# Nanobody mutations against a Rhizobiaceae DUF768 protein

## The starting design

The starting design was a 117-residue nanobody (VHH) modelled against a DUF768 domain-containing protein from Rhizobiaceae. Every structure and outcome here was computed, so effects on binding are a prediction's plausible guesses rather than measurements.

Target sequence: MAKTDWPKEPLTSETMKMLDRILREWCAEQDCEPSSEAAIVQAKALIDWFEFGVRDEAELARLLRDELTTKQS

Starting nanobody: QVQLVESGGGLVQAGDSLRLSCAASGRTFSILSMGWFRQAPGKERERVASIRTFGGKTDYADSVKGRFTISRDNAKRTLYLQMNTLKPEDTAVYYCAARVSRDTEYWGQGTQVTVSS

Folding the sequences together gives this model.
């Protein structure tokens, strides 16, 4: 189904590098591969947060580690 | 999941003001953006205004800029649309919507706003 068009922040190459850095650090802490299913879920969350206004690298890293925002089991 | 309930619609005259409210309940901590959309008979649904959870950035359709103001009360989990200087072309069903992910959004049932000349 087509989804409603919400205003989003553009993803630049510099943004993607920042998000990749955050994800790799999280993966190292979790002892998982960046290609793992857990890492893919986290990558999607990072993109969502950025596209909807969370621009700060430290805040994105904090949100990724917040139990309320990351717990899915 | 998120439940949204609109209120505040009605029949008014051109030039009047109305304030719409949207009460949000459920897993509201996951909301990335909220917005107001409207649909007039025979027309496609259009975005009226939106506001982001993070940073509070607002967006308005050109047709309502300067007349409508979106705002949010986080403590009450309520979204508002202040509509000033209403025109007959603002007549529509107004919907509250919330986006929680790229693929997931929730909608209210809508509230009718009718502006007579």
């Amino acid at each position: 189904m087509a989804k409603t068009d919400w205003p989003k922040e553009p993803l630049t190459s510099e943004t993607m590098k920042m998000l990749d850095r955050i994800l790799r650090e999280w993966c190292a802490e979790q002892d998982c591969e960046p290609s793992s299913e857990a890492a893919i879920v986290q990558a999607k969350a990072l993109i969502d947060w950025f596209e909807f206004g969370v621009r700060d690298e430290a805040e994105l890293a904090r949100l990724l580690r917040d139990e309320l925002t990351t717990k899915q089991s | 999941q998120v439940q949204l309930v609109e209120s505040g619609g009605g029949l008014v005259q051109a030039g009047d003001s109305l304030r719409l409210s949207c009460a949000a309940s459920g897993r509201t901590f996951s909301i990335l953006s909220m917005g107001w959309f409207r649909q007039a008979p025979g027309k496609e649904r259009e975005r009226v205004a939106s506001i982001r959870t993070f940073g509070g950035k607002t967006d308005y359709a050109d047709s309502v800029k300067g007349r409508f103001t979106i705002s949010r009360d986080n403590a009450k989990r309520t979204l508002y649309l202040q509509m000033n200087t209403l025109k007959p072309e603002d007549t529509a069903v107004y919907y509250c919507a919330a986006r929680v992910s790229r693929d997931t959004e929730y909608w209210g049932q809508g509230t009718q706003v009718t502006v007579s000349s």

Residues are numbered sequentially along each chain, not by an antibody scheme.

The nanobody sat across a loop near the target's N-terminus and the end of a helix. The target's Trp6 lay among the nanobody's Ser33, Phe37, Ser50, Ala97 and Arg99, while the target's Phe52 met Leu32, Ser33, Arg52 and Arg99. Around these aromatic rings, the nanobody's Arg47, Arg52 and Glu105 hydrogen-bonded to the loop, and Arg52 and Lys57 formed salt bridges with the target's Glu9. Each variant added one mutation to the best design so far and was compared with it.

## Variant 1: S33A

With S33A in CDR1, the nanobody outperformed the starting design in silico. Ser33 had packed against the target's Trp6 and Phe52, and Ala33 did the same. The serine hydroxyl had no hydrogen bond to the target, so removing it probably made the position a better match for its aromatic surroundings. The mutation was carried forward.

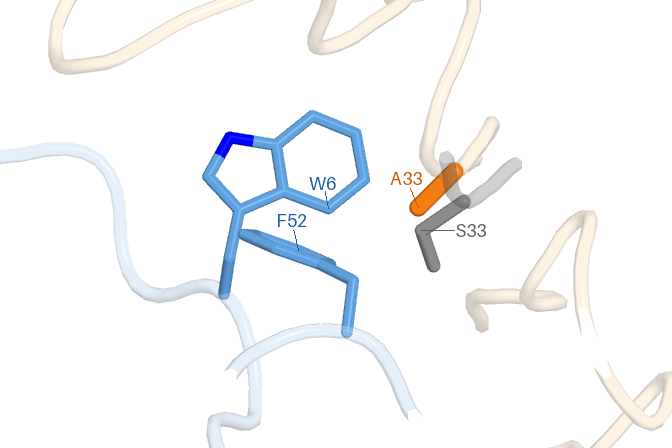
S33A beside the target's Trp6 and Phe52, with the old side chain in gray, the new one in orange and target residues in blue. These views use one predicted model apiece and draw its polar contacts as dashes; the text counts only contacts that most of the models share.

## Variant 2: R52Y

The modelled interface deteriorated with R52Y in CDR2. Arg52 had hydrogen-bonded to the backbone of the target's Pro7, packed against Glu9 and Phe52, and formed a salt bridge with Glu9. Tyrosine kept the backbone bond and the packing and also reached Gly53, but offered Glu9 only a neutral hydrogen bond. The missing charge is a likely cause, although a salt bridge that the nanobody's Arg99 had been making with the target's Asp48 also disappeared. Arginine stayed.

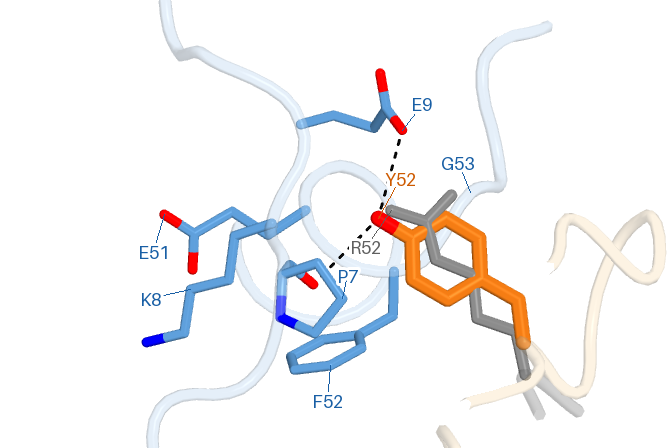
R52Y with the target's Pro7, Glu9, Phe52 and Gly53.

## Variant 3: L32G

L32G, in CDR1, underperformed by a wide margin in silico. Leu32 had rested against Asp48 and Phe52 on the target's helix, whereas the glycine variant could not be placed on the target with confidence. Glycine removes the side chain and loosens the backbone, either of which could have mattered. The mutation was dropped.

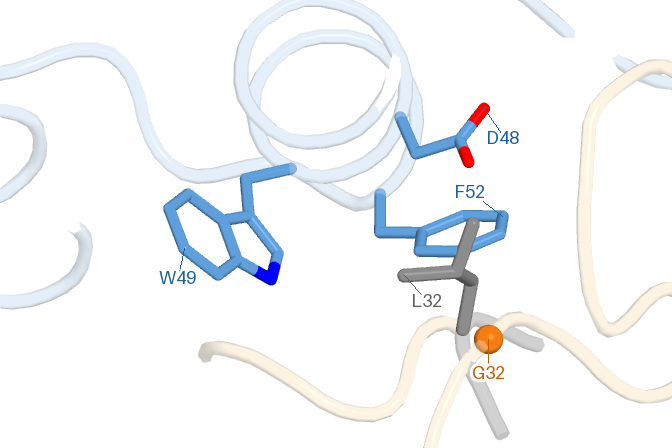
L32G near the target's Asp48, Trp49 and Phe52.

## Variant 4: R52K

R52K underperformed the best design so far in silico. Lysine preserved the salt bridge with the target's Glu9 and the packing on Phe52, but lost the hydrogen bond to the Pro7 backbone. The nanobody's Phe54 also lost contact with the target's Leu63. Charge alone seemed insufficient, perhaps because arginine's broad guanidinium group can serve two partners more easily than lysine's amine. Lysine was not adopted.

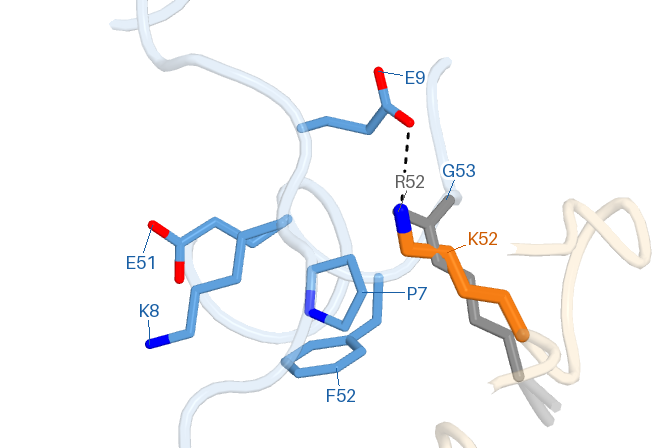
R52K with the target's Pro7, Glu9 and Phe52.

## Variant 5: L32E

Under L32E the modelled interface deteriorated sharply. Leucine's packing on the target's Asp48 and Phe52 gave way to a complex too uncertain for its contacts to be read. A glutamate here would bring negative charge close to both an aspartate and a nonpolar ring, a plausible mismatch. Leu32 was retained.

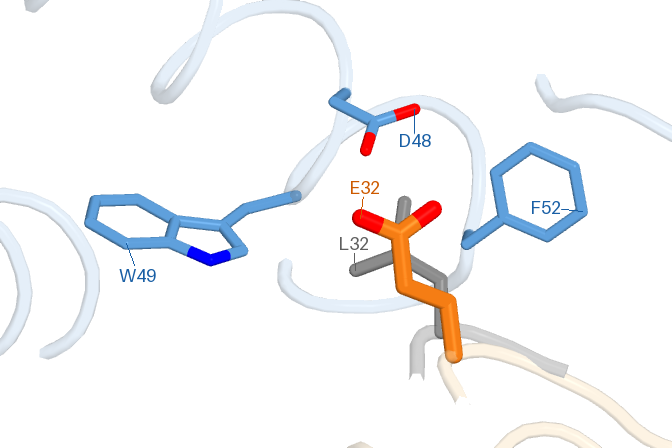
L32E near the target's Asp48, Trp49 and Phe52.

## Variant 6: D59N

D59N, in CDR2, performed about as well in silico as the best design so far. Aspartate and asparagine, which are similar in shape, both packed against the target's Pro7. That contact apparently did not depend on the negative charge. Asp59 stayed.

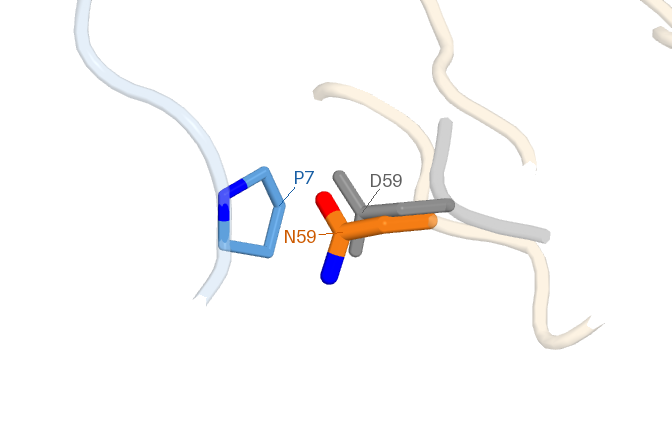
D59N beside the target's Pro7.

## Variant 7: L32F

The L32F variant underperformed heavily in silico. Phenylalanine kept leucine's contacts with the target's Asp48 and Phe52 and added Trp49, so the contacts alone do not explain the result. Taken with the glycine and glutamate variants, it suggested that the site favored leucine's particular size and shape as well as its nonpolar character. The mutation was discarded.

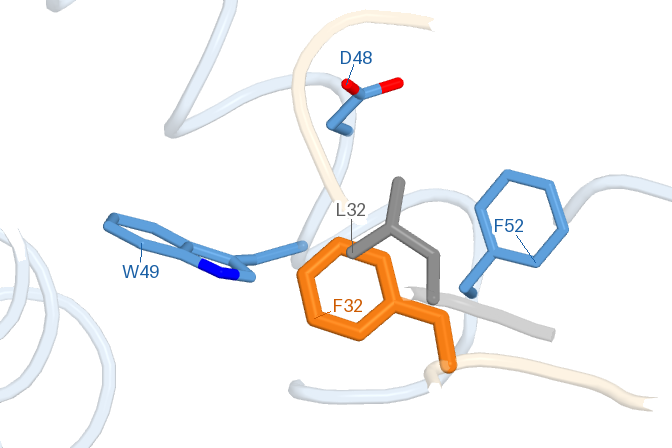
L32F with the target's Asp48, Trp49 and Phe52.

## Variant 8: R102K

R102K, in CDR3, left the modelled interface about as good as before. Arg102 had made a backbone hydrogen bond with the target's Asp48, and lysine kept it while adding packing against Lys44. A swap that preserved both this bond and the positive charge evidently mattered little. Arginine was kept.

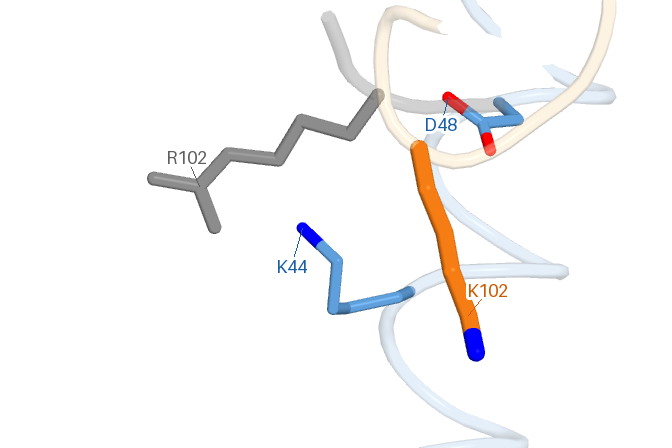
R102K with the target's Lys44 and Asp48.

## Variant 9: E105D

The modelled interface improved with E105D in CDR3. Glu105 had hydrogen-bonded to the target's Thr4 and Trp6 and packed against Thr4. The shorter aspartate kept the bond to Trp6 and packed against that residue instead.

Elsewhere, the nanobody's Arg99 was no longer close to the target's like-charged Lys8, though it also lost its salt bridge with Asp48. A snugger fit at Trp6 or reduced repulsion could account for the gain, but this variant did not separate them. E105D joined S33A in the best design so far.

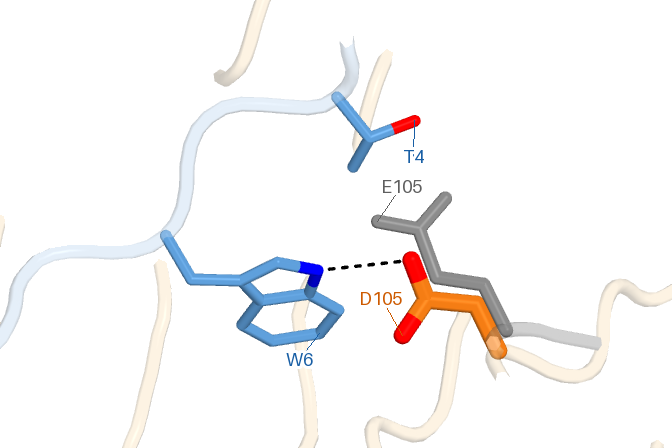
E105D with the target's Thr4 and Trp6.

## Variant 10: A33Y

A33Y caused a steep deterioration in the modelled interface. Ala33 had fitted against the target's Trp6 and Phe52, but with tyrosine no reliable binding arrangement was predicted. Since serine and alanine had both been accommodated, the likeliest explanation is that a large ring had no room there. Alanine remained.

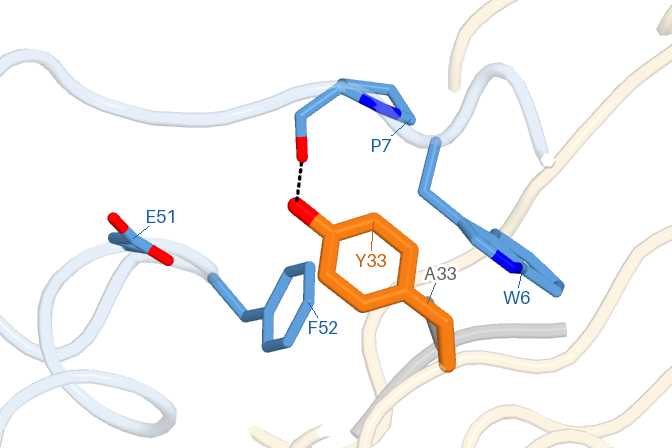
A33Y near the target's Trp6, Pro7, Glu51 and Phe52.

## Variant 11: R99A

R99A, in CDR3, outperformed the best design so far in silico. Arg99 had by then lost its salt bridge and was simply packing against the target's Trp6 and Phe52, contacts that alanine also made.

Other nanobody residues gained contacts. Arg52 packed against the target's Gly53, and Arg102 packed against Ile47 and formed a salt bridge with Glu51. Removing a long, charged side chain from the aromatic patch may have let its neighbors settle closer to the target. The mutation was carried forward with S33A and E105D.

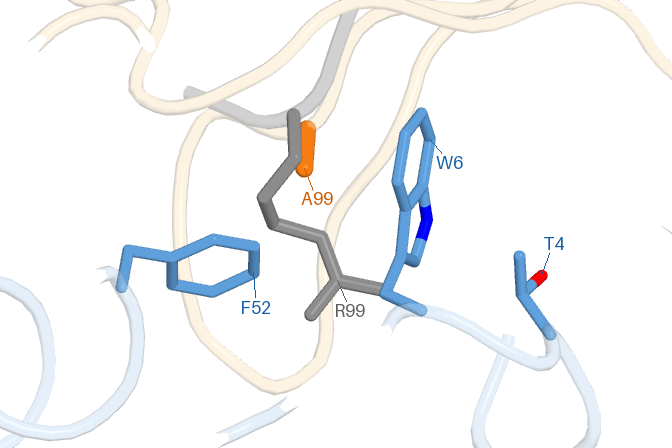
R99A with the target's Thr4, Trp6 and Phe52.

## Variant 12: F29Y

F29Y, in CDR1, made no appreciable difference in silico. Phe29 had packed against Gln72 near the target's C-terminus, while tyrosine only grazed Leu68 and Gln72. Weakening this contact at no evident cost suggested that it was peripheral. Phenylalanine stayed.

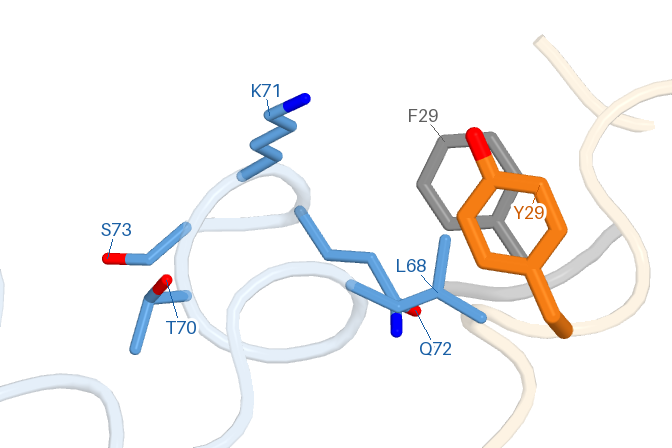
F29Y near the target's Leu68 and Gln72.

## Variant 13: K57S

The modelled interface held steady with K57S in CDR2. Lys57 had formed a salt bridge with the target's Glu9 at the start, but by this stage only brushed it. Serine made no lasting contact with the target, and the nanobody's Phe29 lost its packing on Gln72. Lys57 was probably dispensable because Arg52 remained paired with Glu9. The mutation was not kept.

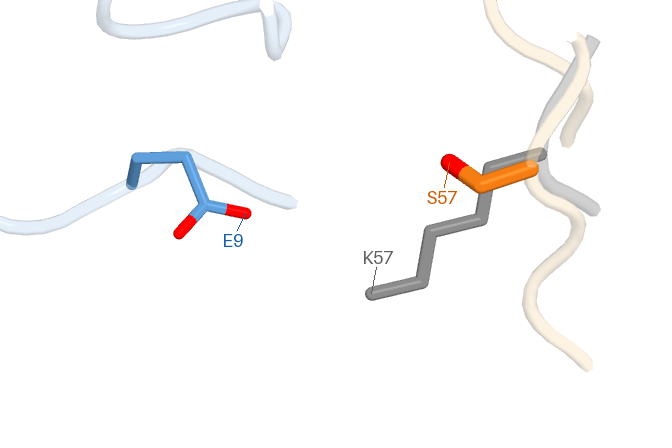
K57S near the target's Glu9.

## Variant 14: M34F

M34F, in CDR1, was level with the best design so far in silico. Methionine and phenylalanine both had only marginal contact with the target's Trp6. This position usually points into a nanobody's core, which may explain why the exchange mattered so little. Met34 was retained.

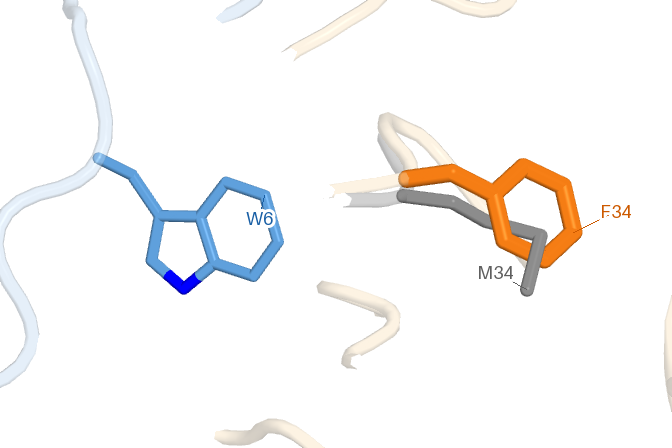
M34F near the target's Trp6.

## Variant 15: R52M

With R52M the nanobody underperformed severely in silico. Methionine packed against the target's Pro7 and Phe52, but lost arginine's salt bridge with Glu9, its hydrogen bond to the Pro7 backbone and its packing on Glu9 and Gly53. A long, flexible side chain apparently could not stand in for arginine without a polar tip. The mutation was dropped.

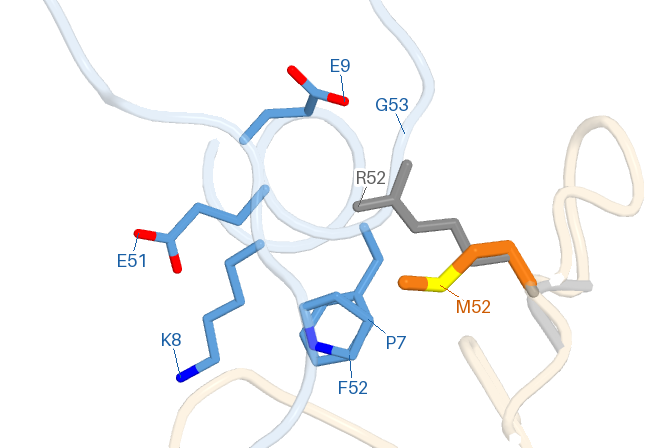
R52M with the target's Pro7, Glu9, Phe52 and Gly53.

## Variant 16: R52K

R52K, now in a design that also carried E105D and R99A, again underperformed in silico. Lysine formed the salt bridge with the target's Glu9 and packed against Pro7 and Phe52, but lacked the backbone hydrogen bond and the Gly53 contact. Seeing that bond lost in both backgrounds strengthened the inference that it mattered. Arg52 stayed.

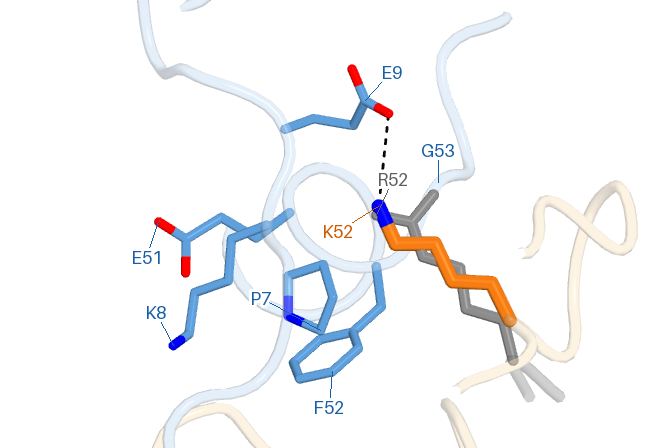
R52K beside the target's Pro7, Glu9, Phe52 and Gly53.

## Variant 17: R52L

The modelled interface deteriorated greatly with R52L. Of arginine's contacts, leucine kept only the packing on the target's Phe52, and a new backbone hydrogen bond between the nanobody's Arg102 and the target's Lys8 did not compensate. The mutation was discarded.

The substitutions at this position formed a consistent pattern. Tyrosine and lysine each preserved part of arginine's polar bonding and did worse, while methionine and leucine preserved none and did far worse.

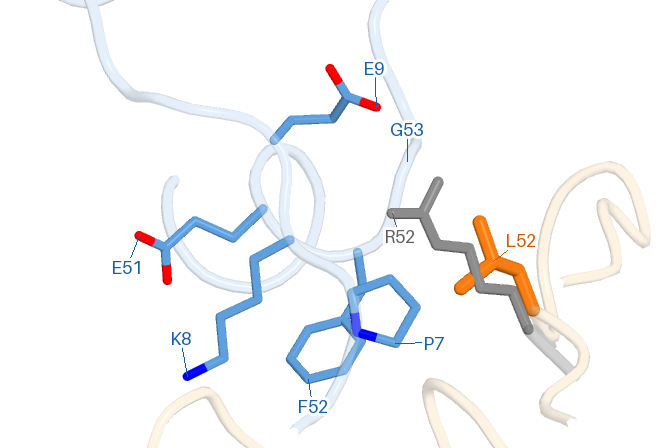
R52L with the target's Pro7, Glu9, Phe52 and Gly53.

## The final design

The best design overall was variant 11, which combined S33A, E105D and R99A. It far outperformed the starting design in silico, and its interface was predicted with confidence. All three mutations made a side chain next to the target's Trp6 smaller. In the final model, Asp105 hydrogen-bonded to Thr4 as well as Trp6.

Final nanobody: QVQLVESGGGLVQAGDSLRLSCAASGRTFSILAMGWFRQAPGKERERVASIRTFGGKTDYADSVKGRFTISRDNAKRTLYLQMNTLKPEDTAVYYCAAAVSRDTDYWGQGTQVTVSS

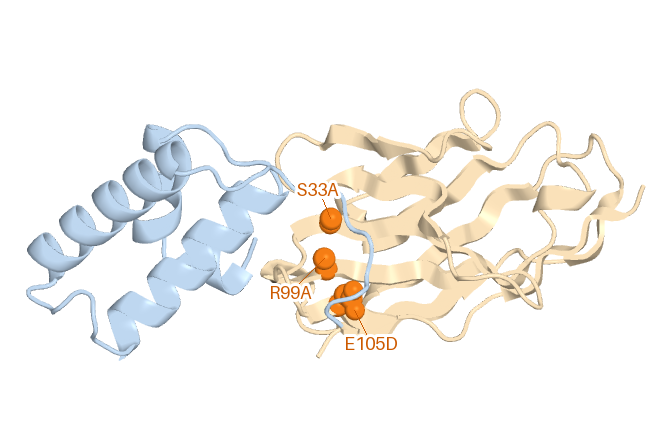
The final complex, with the target in pale blue, the nanobody in pale orange and the side chains that differ from the start as orange spheres.

## What this target wants from a binder

The predictions favor a binder that leaves room for the target's Trp6 and Phe52. Alanine suited nanobody positions 33 and 99, which touched both rings, and leucine suited position 32, against Asp48 and Phe52. The nanobody's Phe37, Ser50, Ala97 and Trp107 completed the packing around Thr4 and Trp6, and Phe54 lay against Trp49, Val54 and Leu63, though none of these nanobody residues was varied.

Around that core, the predictions favor precisely placed polar groups. Arginine at nanobody position 52 reached both the target's Glu9 and the Pro7 backbone, and aspartate was preferred to glutamate at 105. The nanobody's Arg47 paired with the target's Asp5, and Arg102 with Glu51. Positions 29, 34, 57, 59 and 102 each tolerated the one substitution tried.

The models argue against a bulky ring at position 33, a long charged arginine at 99, and glycine, glutamate or phenylalanine at 32. They also disfavor every replacement tried for Arg52, above all the nonpolar ones.